# A helical minibinder against a Streptomyces neocarzinostatin family protein

Target sequence: MKHRIKARTVGKGIALASAGFAAALALSTSASAAPSLSVSPNSSLSDGQSVTVSGSGYKPGSTIVLLQCDGDKPQGTACDKQALVAAAADAKGGIKATFTVHKQFTGSNMAGGSGTSKVDCSSGHCYIGATDASHPGAQGAGVVLTFS

Starting binder, 75 residues: QEEEEINFLKEIVKIILEKFEKNPELKSDEDIKNYKKLKKYYKMLEGGNYQVPMKEIGETLFGIAQAIQEAAAQQ

Modelled complex:
């Protein structure tokens, strides 16, 4: 504001909006309307390497399921079911879990189809995705994995 | 469609049941109770009965998954 100098503006009535101020701060947390996921490290990966998966914007207390999948196929249709990890969202809607990645795996269809495929993450695009077990489906963006 | 979302849940539940069945050292009364409950929900989903408590499925699934992970890390 200025700079200060003046502000005889009626906007000073903002002092009365202490509750509205709290509401505005709550709106700033609306970034939690869409969950987000991160994986570290997510590049130069080796087969069998452990990575840290972190996320935010989940419903507190929800069970979040993590899977590694083939990104060159429709979402959820070629996933490594042996690698499944479950994490519980904390009171702030965050998750943190250790996940073991694999360079190659048998992809299983998690989206209601049948069949398996060979997935090679060094020549294709793989990702780790997260799903709320109480609201399963293709929700949220995954994190692309790059193998060395 | 809701059927595709339910199929995803059904496959997740199936994976957890199979992992529990491969860990015979999980013998606590609570682990066995949760396994039987989750297996009942799986049979309902498999038969097309979607009147299952989704929140309870998630909680039960997490409890079993965590027990499997702890057994692998400890003993």
């Amino acid at each position: 504001m200025k700079h200060r100098i003046k502000a005889r503006t009626v906007g000073k009535g903002i002092a009365l909006a202490s509750a509205g101020f709290a509401a505005a701060l709550a709106l700033s947390t609306s970034a939690s309307a869409a969950p987000s996921l991160s994986v570290s490290p997510n590049s130069s990966l080796s087969d069998g390497q452990s990575v840290t998966v972190s996320g935010s914007g989940y419903k507190p207390g929800s069970t979040i399921v993590l899977l590694q999948c083939d990104g060159d196929k429709p979402q959820g249709t070629a996933c490594d079911k042996q690698a499944l990890v479950a994490a519980a969202a904390d009171a702030k809607g965050g998750i943190k879990a250790t996940f073991t990645v694999h360079k190659q795996f048998t992809g299983s269809n998690m989206a209601g189809g049948s069949g398996t495929s060979k997935v090679d993450c060094s020549s294709g695009h793989c990702y780790i995705g997260a799903t709320d077990a109480s609201h399963p489906g293709a929700q949220g963006a995954g994190v692309v994995l790059t193998f060395s | 469609q809701e059927e595709e979302e339910i199929n995803f849940l059904k496959e997740i539940v199936k994976i957890i049941l199979e992992k529990f069945e491969k860990n015979p050292e999980l013998k606590s009364d609570e682990d066995i109770k949760n396994y039987k409950k989750l297996k009942k929900y799986y049979k309902m989903l498999e038969g097309g009965n979607y009147q299952v408590p989704m929140k309870e499925i998630g909680e039960t699934l997490f409890g079993i998954a965590q027990a499997i992970q702890e057994a692998a890390a400890q003993q």

The target is a neocarzinostatin family protein from Streptomyces. The site spans strands carrying target G61–L67, A86–D90, K96 and T131, a short helix with K81 and Q82, and loops holding L84, N109–G112 and A133–P136. The binder meets it with helices 1 and 3.

Every structure and binding outcome here is computed, and nothing has been tested experimentally. Each round is compared with the baseline, the best design so far. Substitutions are always in the binder.

## Helix 3 against the strands

Round 1 combines G58H and F62Y. The backbone of G58 hydrogen-bonds to target T63, and F62 rests on target T63 and A86–A88. The pair is predicted to boost binding and becomes the baseline. In a shifted pose, H58 touches target S134, while Y62 lies against target G61, S62, A88 and A89, hydrogen-bonding to the A89 backbone and, through its own backbone, to T63. Tyrosine may suit this exposed strand by offering both a ring and a hydroxyl, though neither substitution is isolated.

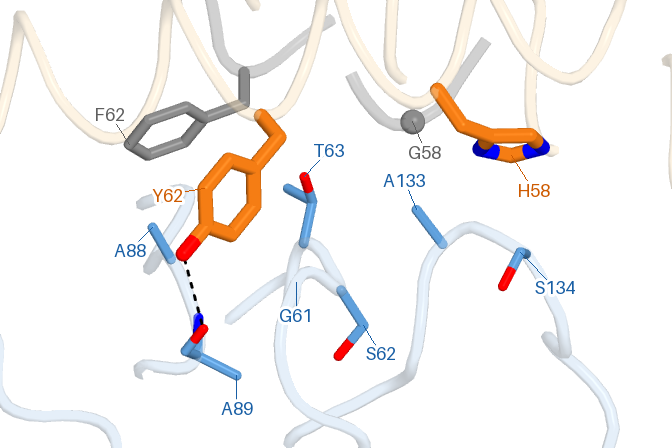
G58H and F62Y near target T63, A89 and S134, with old side chains gray, new ones orange and target residues blue. Dashes in these pictures mark polar contacts in a single prediction; only those that persist from model to model count as bonds in the text.

## Helix 1 and the nonpolar contacts

Round 2 makes E5M, F8I and K19Y. E5 touches target P136, F8 touches target T131 and P136, and K19 hydrogen-bonds to the backbone of target Q82 and L84. The set is predicted to diminish binding sharply and is dropped. The pose moves: M5 keeps target P136, I8 trades T131 for A111, and Y19 only grazes L84. Poorer filling at position 8 and the lost lysine bonds could both contribute.

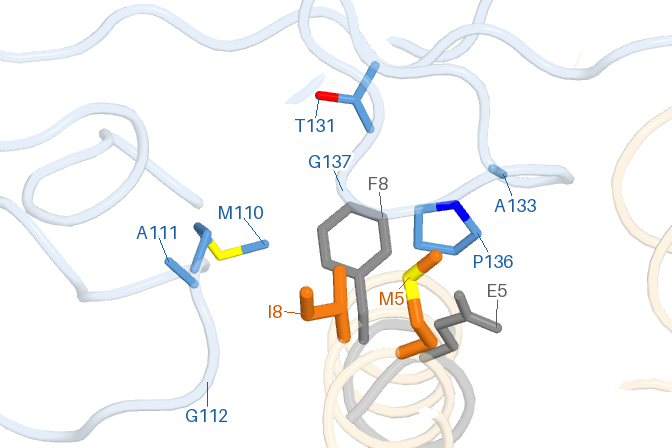
F8I and E5M near target A111, T131 and P136.

Round 3 tries I15V, where isoleucine leans on target K81 and L84. Predicted binding is essentially unchanged, and I15 stays. Valine reaches the same residues, so the extra carbon appears dispensable.

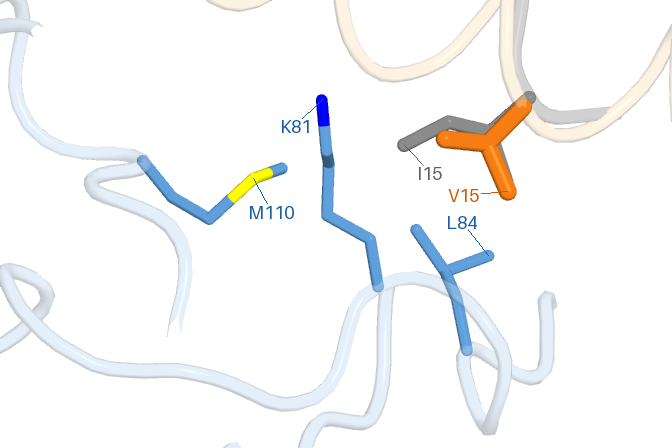
I15V beside target K81 and L84.

In round 4, I16R replaces a side chain that just brushes target L84 and A86. This is predicted to diminish binding greatly, and the baseline stands. No reliable pose emerges, so contacts cannot explain the result. A long, charged residue may disturb this nonpolar spot or the binder's own fold.

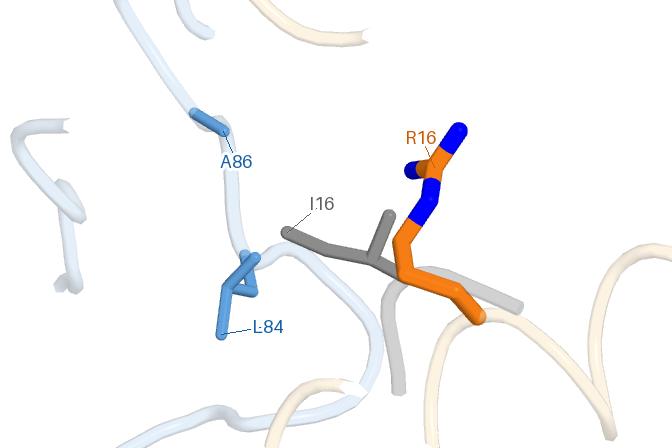
I16R beside target L84 and A86.

Round 5 pairs I15M, at the contact with target K81 and L84, with Y62W, at the ring over target G61, S62, A88 and A89. Predicted binding holds level, and neither is kept. M15 has the same partners, and W62 retains the hydrogen bonds to target T63 and A89. Another large aromatic with a hydrogen-bond donor seems able to stand in for tyrosine.

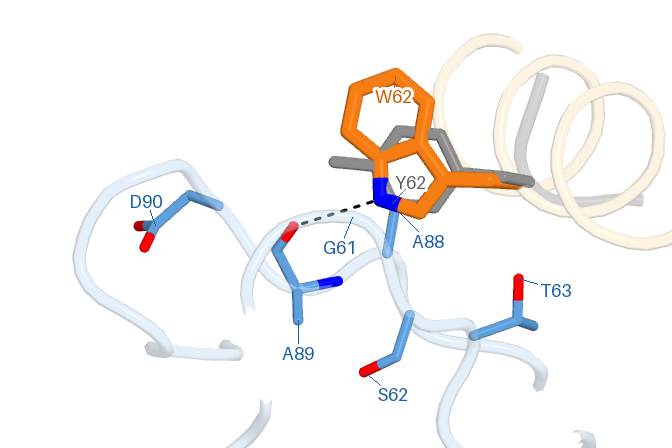
Y62W beside target G61–T63, A88 and A89.

Round 6 tests F8M, replacing the ring against target T131 and P136. The prediction hardly moves, so F8 remains. Methionine touches target M110, A111 and P136, suggesting that a flexible hydrophobic chain can also serve here.

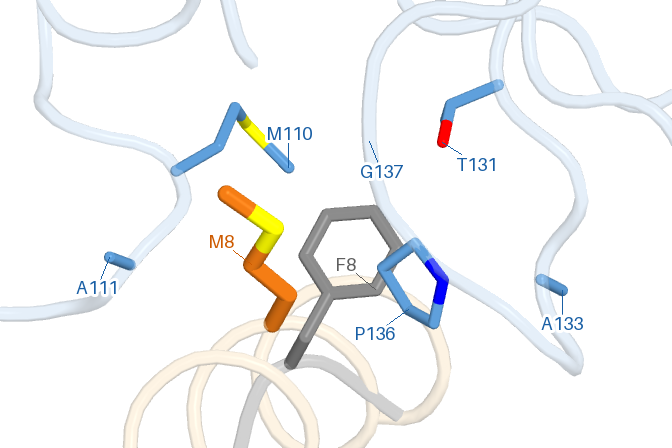
F8M among target M110, A111, T131 and P136.

## Around target K81

Round 7 brings E11N, K14E and A72E. E11 forms a salt bridge with target K81 and touches M110, while K14 and A72 have no lasting target contact. Together they are predicted to boost binding, and all enter the baseline. N11 now hydrogen-bonds to target K81, E14 takes over the salt bridge, and E72 makes no steady contact. Giving the lysine two partners while removing a nearby positive charge is a plausible reason.

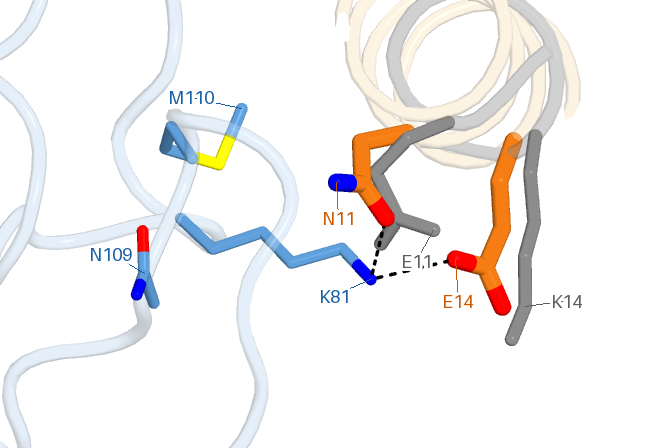
E11N and K14E near target K81 and M110.

Round 8 returns to I15V on this baseline, with isoleucine still against target K81 and L84. This time it is predicted to boost binding and is carried forward. V15 adds target Q82, binder E4 reaches target A111, and both N11 and the F8 backbone hydrogen-bond to the backbone of target M110. The smaller residue may let helix 1 settle closer, a benefit that apparently depends on the round 7 changes.

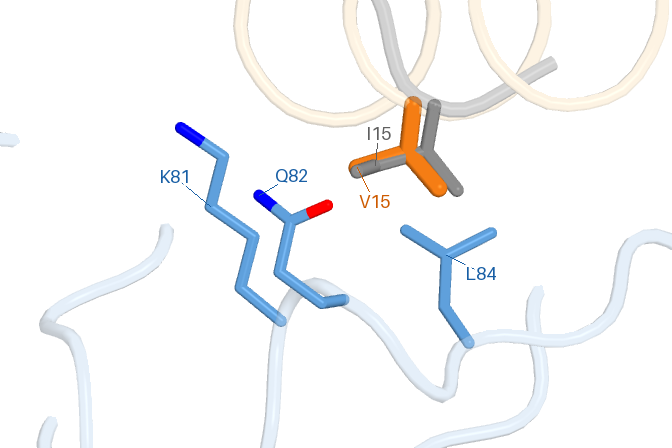
I15V beside target K81, Q82 and L84.

## Across both helices

Round 9 makes K22A and Q69T. K22 has no steady partner, whereas Q69 touches target A87 and hydrogen-bonds to the backbone of target A88 and K96. The pair is predicted to diminish binding and is set aside. A22 stays clear of the target, and T69 only skims target A86 and K96. Threonine is probably too short to make glutamine's bonds.

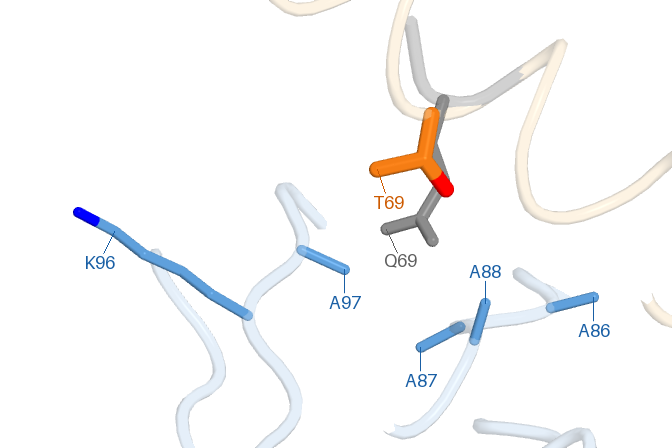
Q69T near target A86–A88 and K96.

Round 10 combines E4A, F8G and V15I. E4 touches target A111, F8 sits among target V65, M110, T131 and P136, and V15 meets target K81, Q82 and L84. The model predicts steeply diminished binding, and the baseline holds. A4 and G8 lose contact, I15 swaps target Q82 for M110, and the shifted pose separates N11 from target K81. Glycine likely leaves a cavity and loosens the helix, though it is not tested alone.

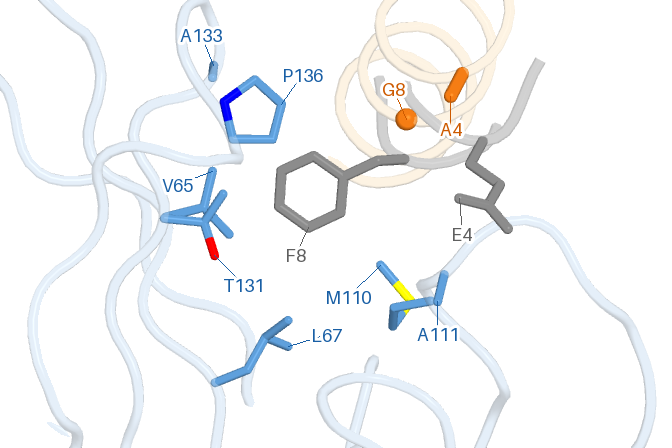
F8G and E4A near target V65, M110, A111 and P136.

Round 11 applies E4V, I12V and L61E, at residues touching target A111, V65 and T63 respectively. Predicted binding stays about the same, and none is adopted. Each replacement keeps its partner, suggesting some latitude at these positions.

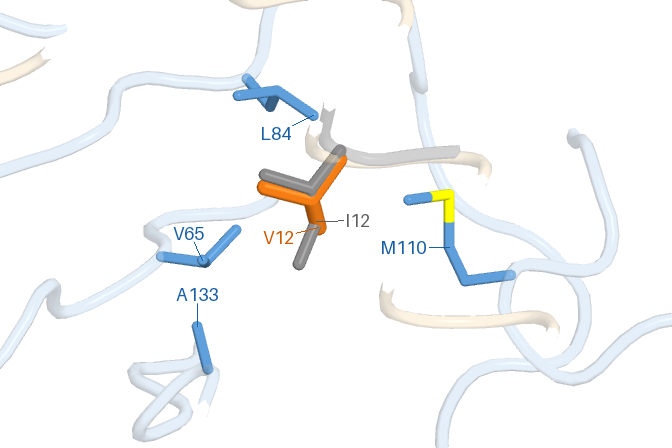
I12V near target V65, L84 and M110.

Round 12 makes V15M, L61F and Y62H. V15 lies by target K81, Q82 and L84, L61 by target T63, and Y62 by target G61, S62, A88 and A89. These are predicted to diminish binding and are discarded. M15 keeps its neighbours, and F61 adds target V65 and A133. H62 hydrogen-bonds to target G61 and T63 but loses S62 and the A89 bond. The shorter ring may be responsible, as may added bulk at 15 or 61.

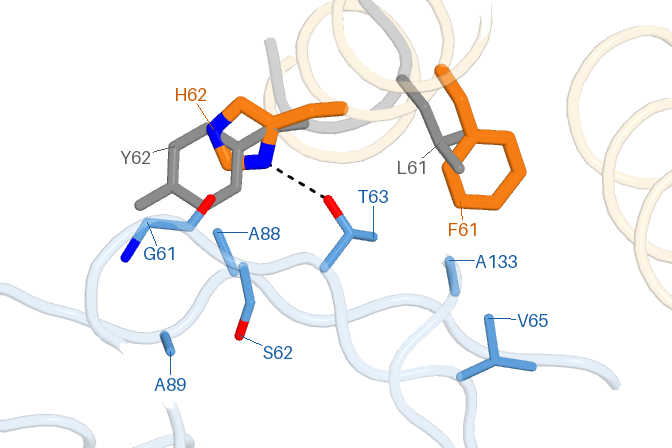
Y62H and L61F near target G61, T63, V65 and A89.

## The polar rim

Round 13 tries N7L. The asparagine touches target A111 and G112 and hydrogen-bonds to the A111 backbone. Predicted binding is little changed, and N7 stays. Leucine merely brushes target G112, and the binder's bonds to the target M110 backbone disappear. These loop bonds thus seem dispensable, so they may not explain round 8.

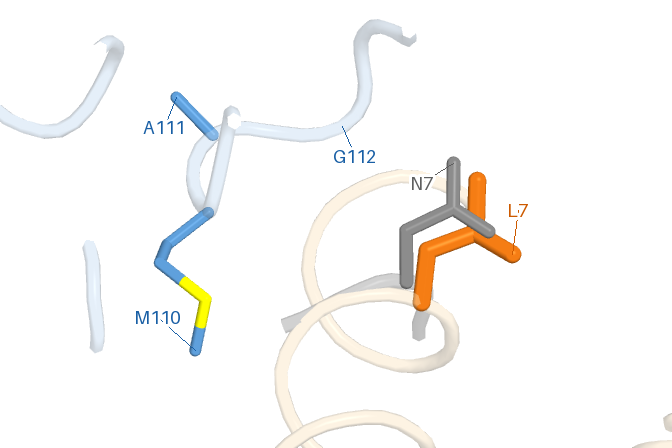
N7L beside target M110–G112.

Round 14 pairs E4S, next to target A111, with Q69P, at the residue bonded to target A88 and K96. The two are predicted to diminish binding and are not kept. S4 hardly reaches target A111, and P69 has no steady contact. Proline cannot supply glutamine's hydrogen bonds and may also distort helix 3.

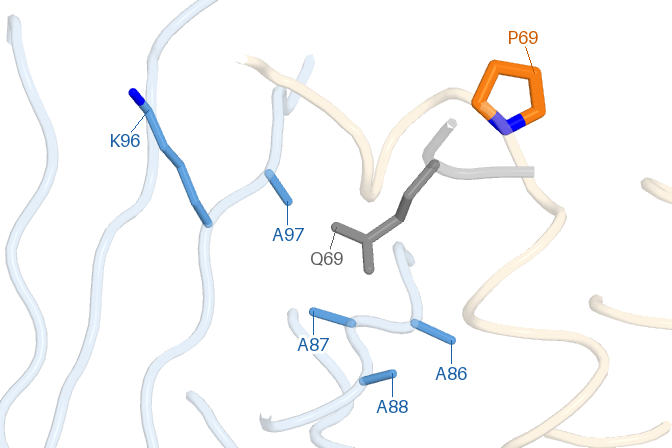
Q69P near target A87, A88 and K96.

In round 15, E14R replaces the salt-bridge partner of target K81. It is predicted to diminish binding, so E14 remains. Arginine puts a positive charge beside the lysine. The bonds to target M110 also vanish, but round 13 tolerated that, which points to the charge reversal as the cause.

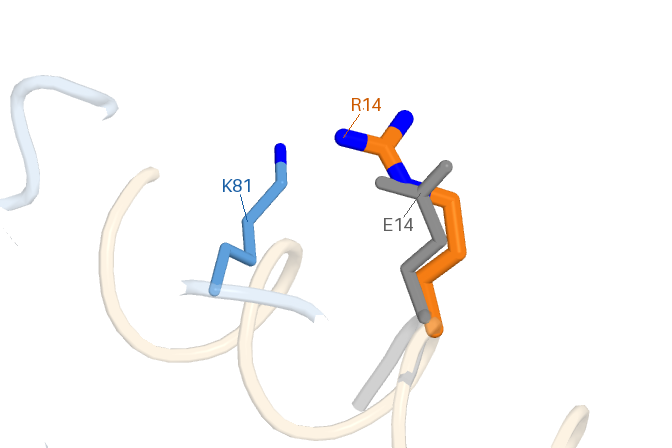
E14R beside target K81.

## The aromatic positions and their neighbours

Round 16 makes F8W, N11W and A65M. F8 occupies the patch around target M110 and P136, N11 bonds to target K81 and M110, and binder A65 touches target A86. The trio is predicted to diminish binding heavily and is dropped. W8 extends to target G76 and G137, W11 to target L67, C79 and S108, and M65 to target L84. Despite this wider contact, the bulk seems to push the binder out of position, and position 11 no longer hydrogen-bonds to target K81.

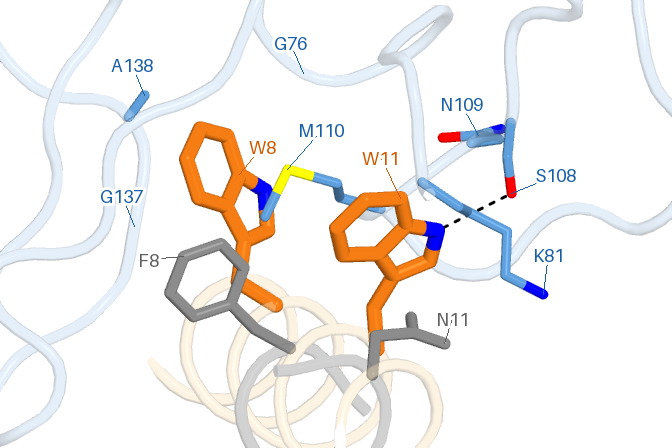
F8W and N11W near target G76, K81, S108 and M110.

Round 17 combines F8N, Y62H and Q66F. F8 lies among target V65, M110, T131 and P136, Y62 bonds to target T63 and A89, and Q66 touches target A88. A large drop in binding is predicted, and the baseline is retained. N8 only grazes target M110 and G112, H62 loses tyrosine's hydrogen bonds, and F66 still meets target A88. Weakening both aromatic contacts at once probably explains the drop.

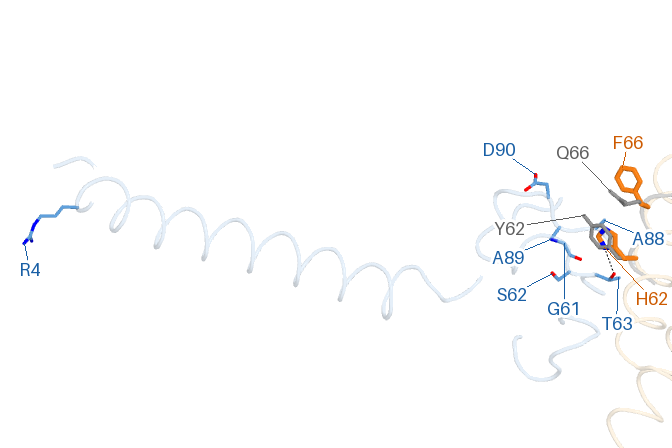
Y62H and Q66F near target G61–T63, A88 and A89.

## What this target wants

The best design comes from round 8 and carries E11N, K14E, I15V, G58H, F62Y and A72E. It has a confidently modelled interface and is predicted to bind far better than the start.

Final binder: QEEEEINFLKNIVEVILEKFEKNPELKSDEDIKNYKKLKKYYKMLEGGNYQVPMKEIHETLYGIAQAIQEAEAQQ

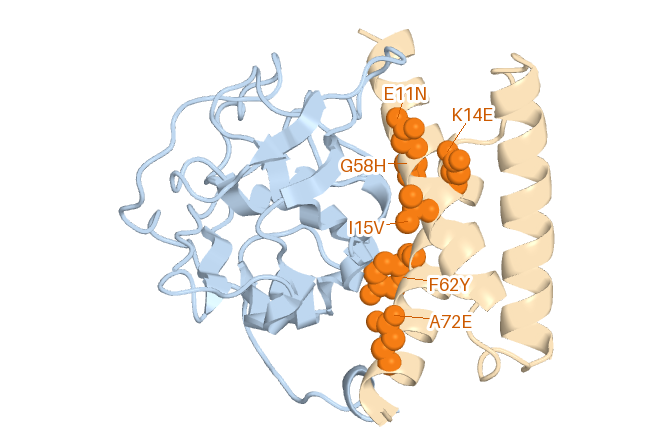
The final complex, with the target pale blue, the binder pale orange and changed side chains as orange spheres.

On helix 1, the predictions favor a sizeable hydrophobic residue at binder position 8, phenylalanine or possibly methionine, facing target M110, T131 and P136. Around target K81 they favor asparagine at binder 11, an acid at 14 and a compact valine at 15, with isoleucine retained at 16.

On helix 3, they favor a large aromatic that can hydrogen-bond at binder 62, tyrosine or possibly tryptophan, alongside histidine at 58. Glutamine at 69 has the reach to bond to the backbone of target A88 and K96. Binder positions 4, 7, 12 and 61 appear more forgiving.

The clearest things to avoid are arginine at binder 14 or 16. The predictions also disfavor glycine, asparagine or isoleucine at 8, tryptophans at 8 and 11 together, histidine at 62, and threonine or proline at 69, although each of these appears only alongside other substitutions.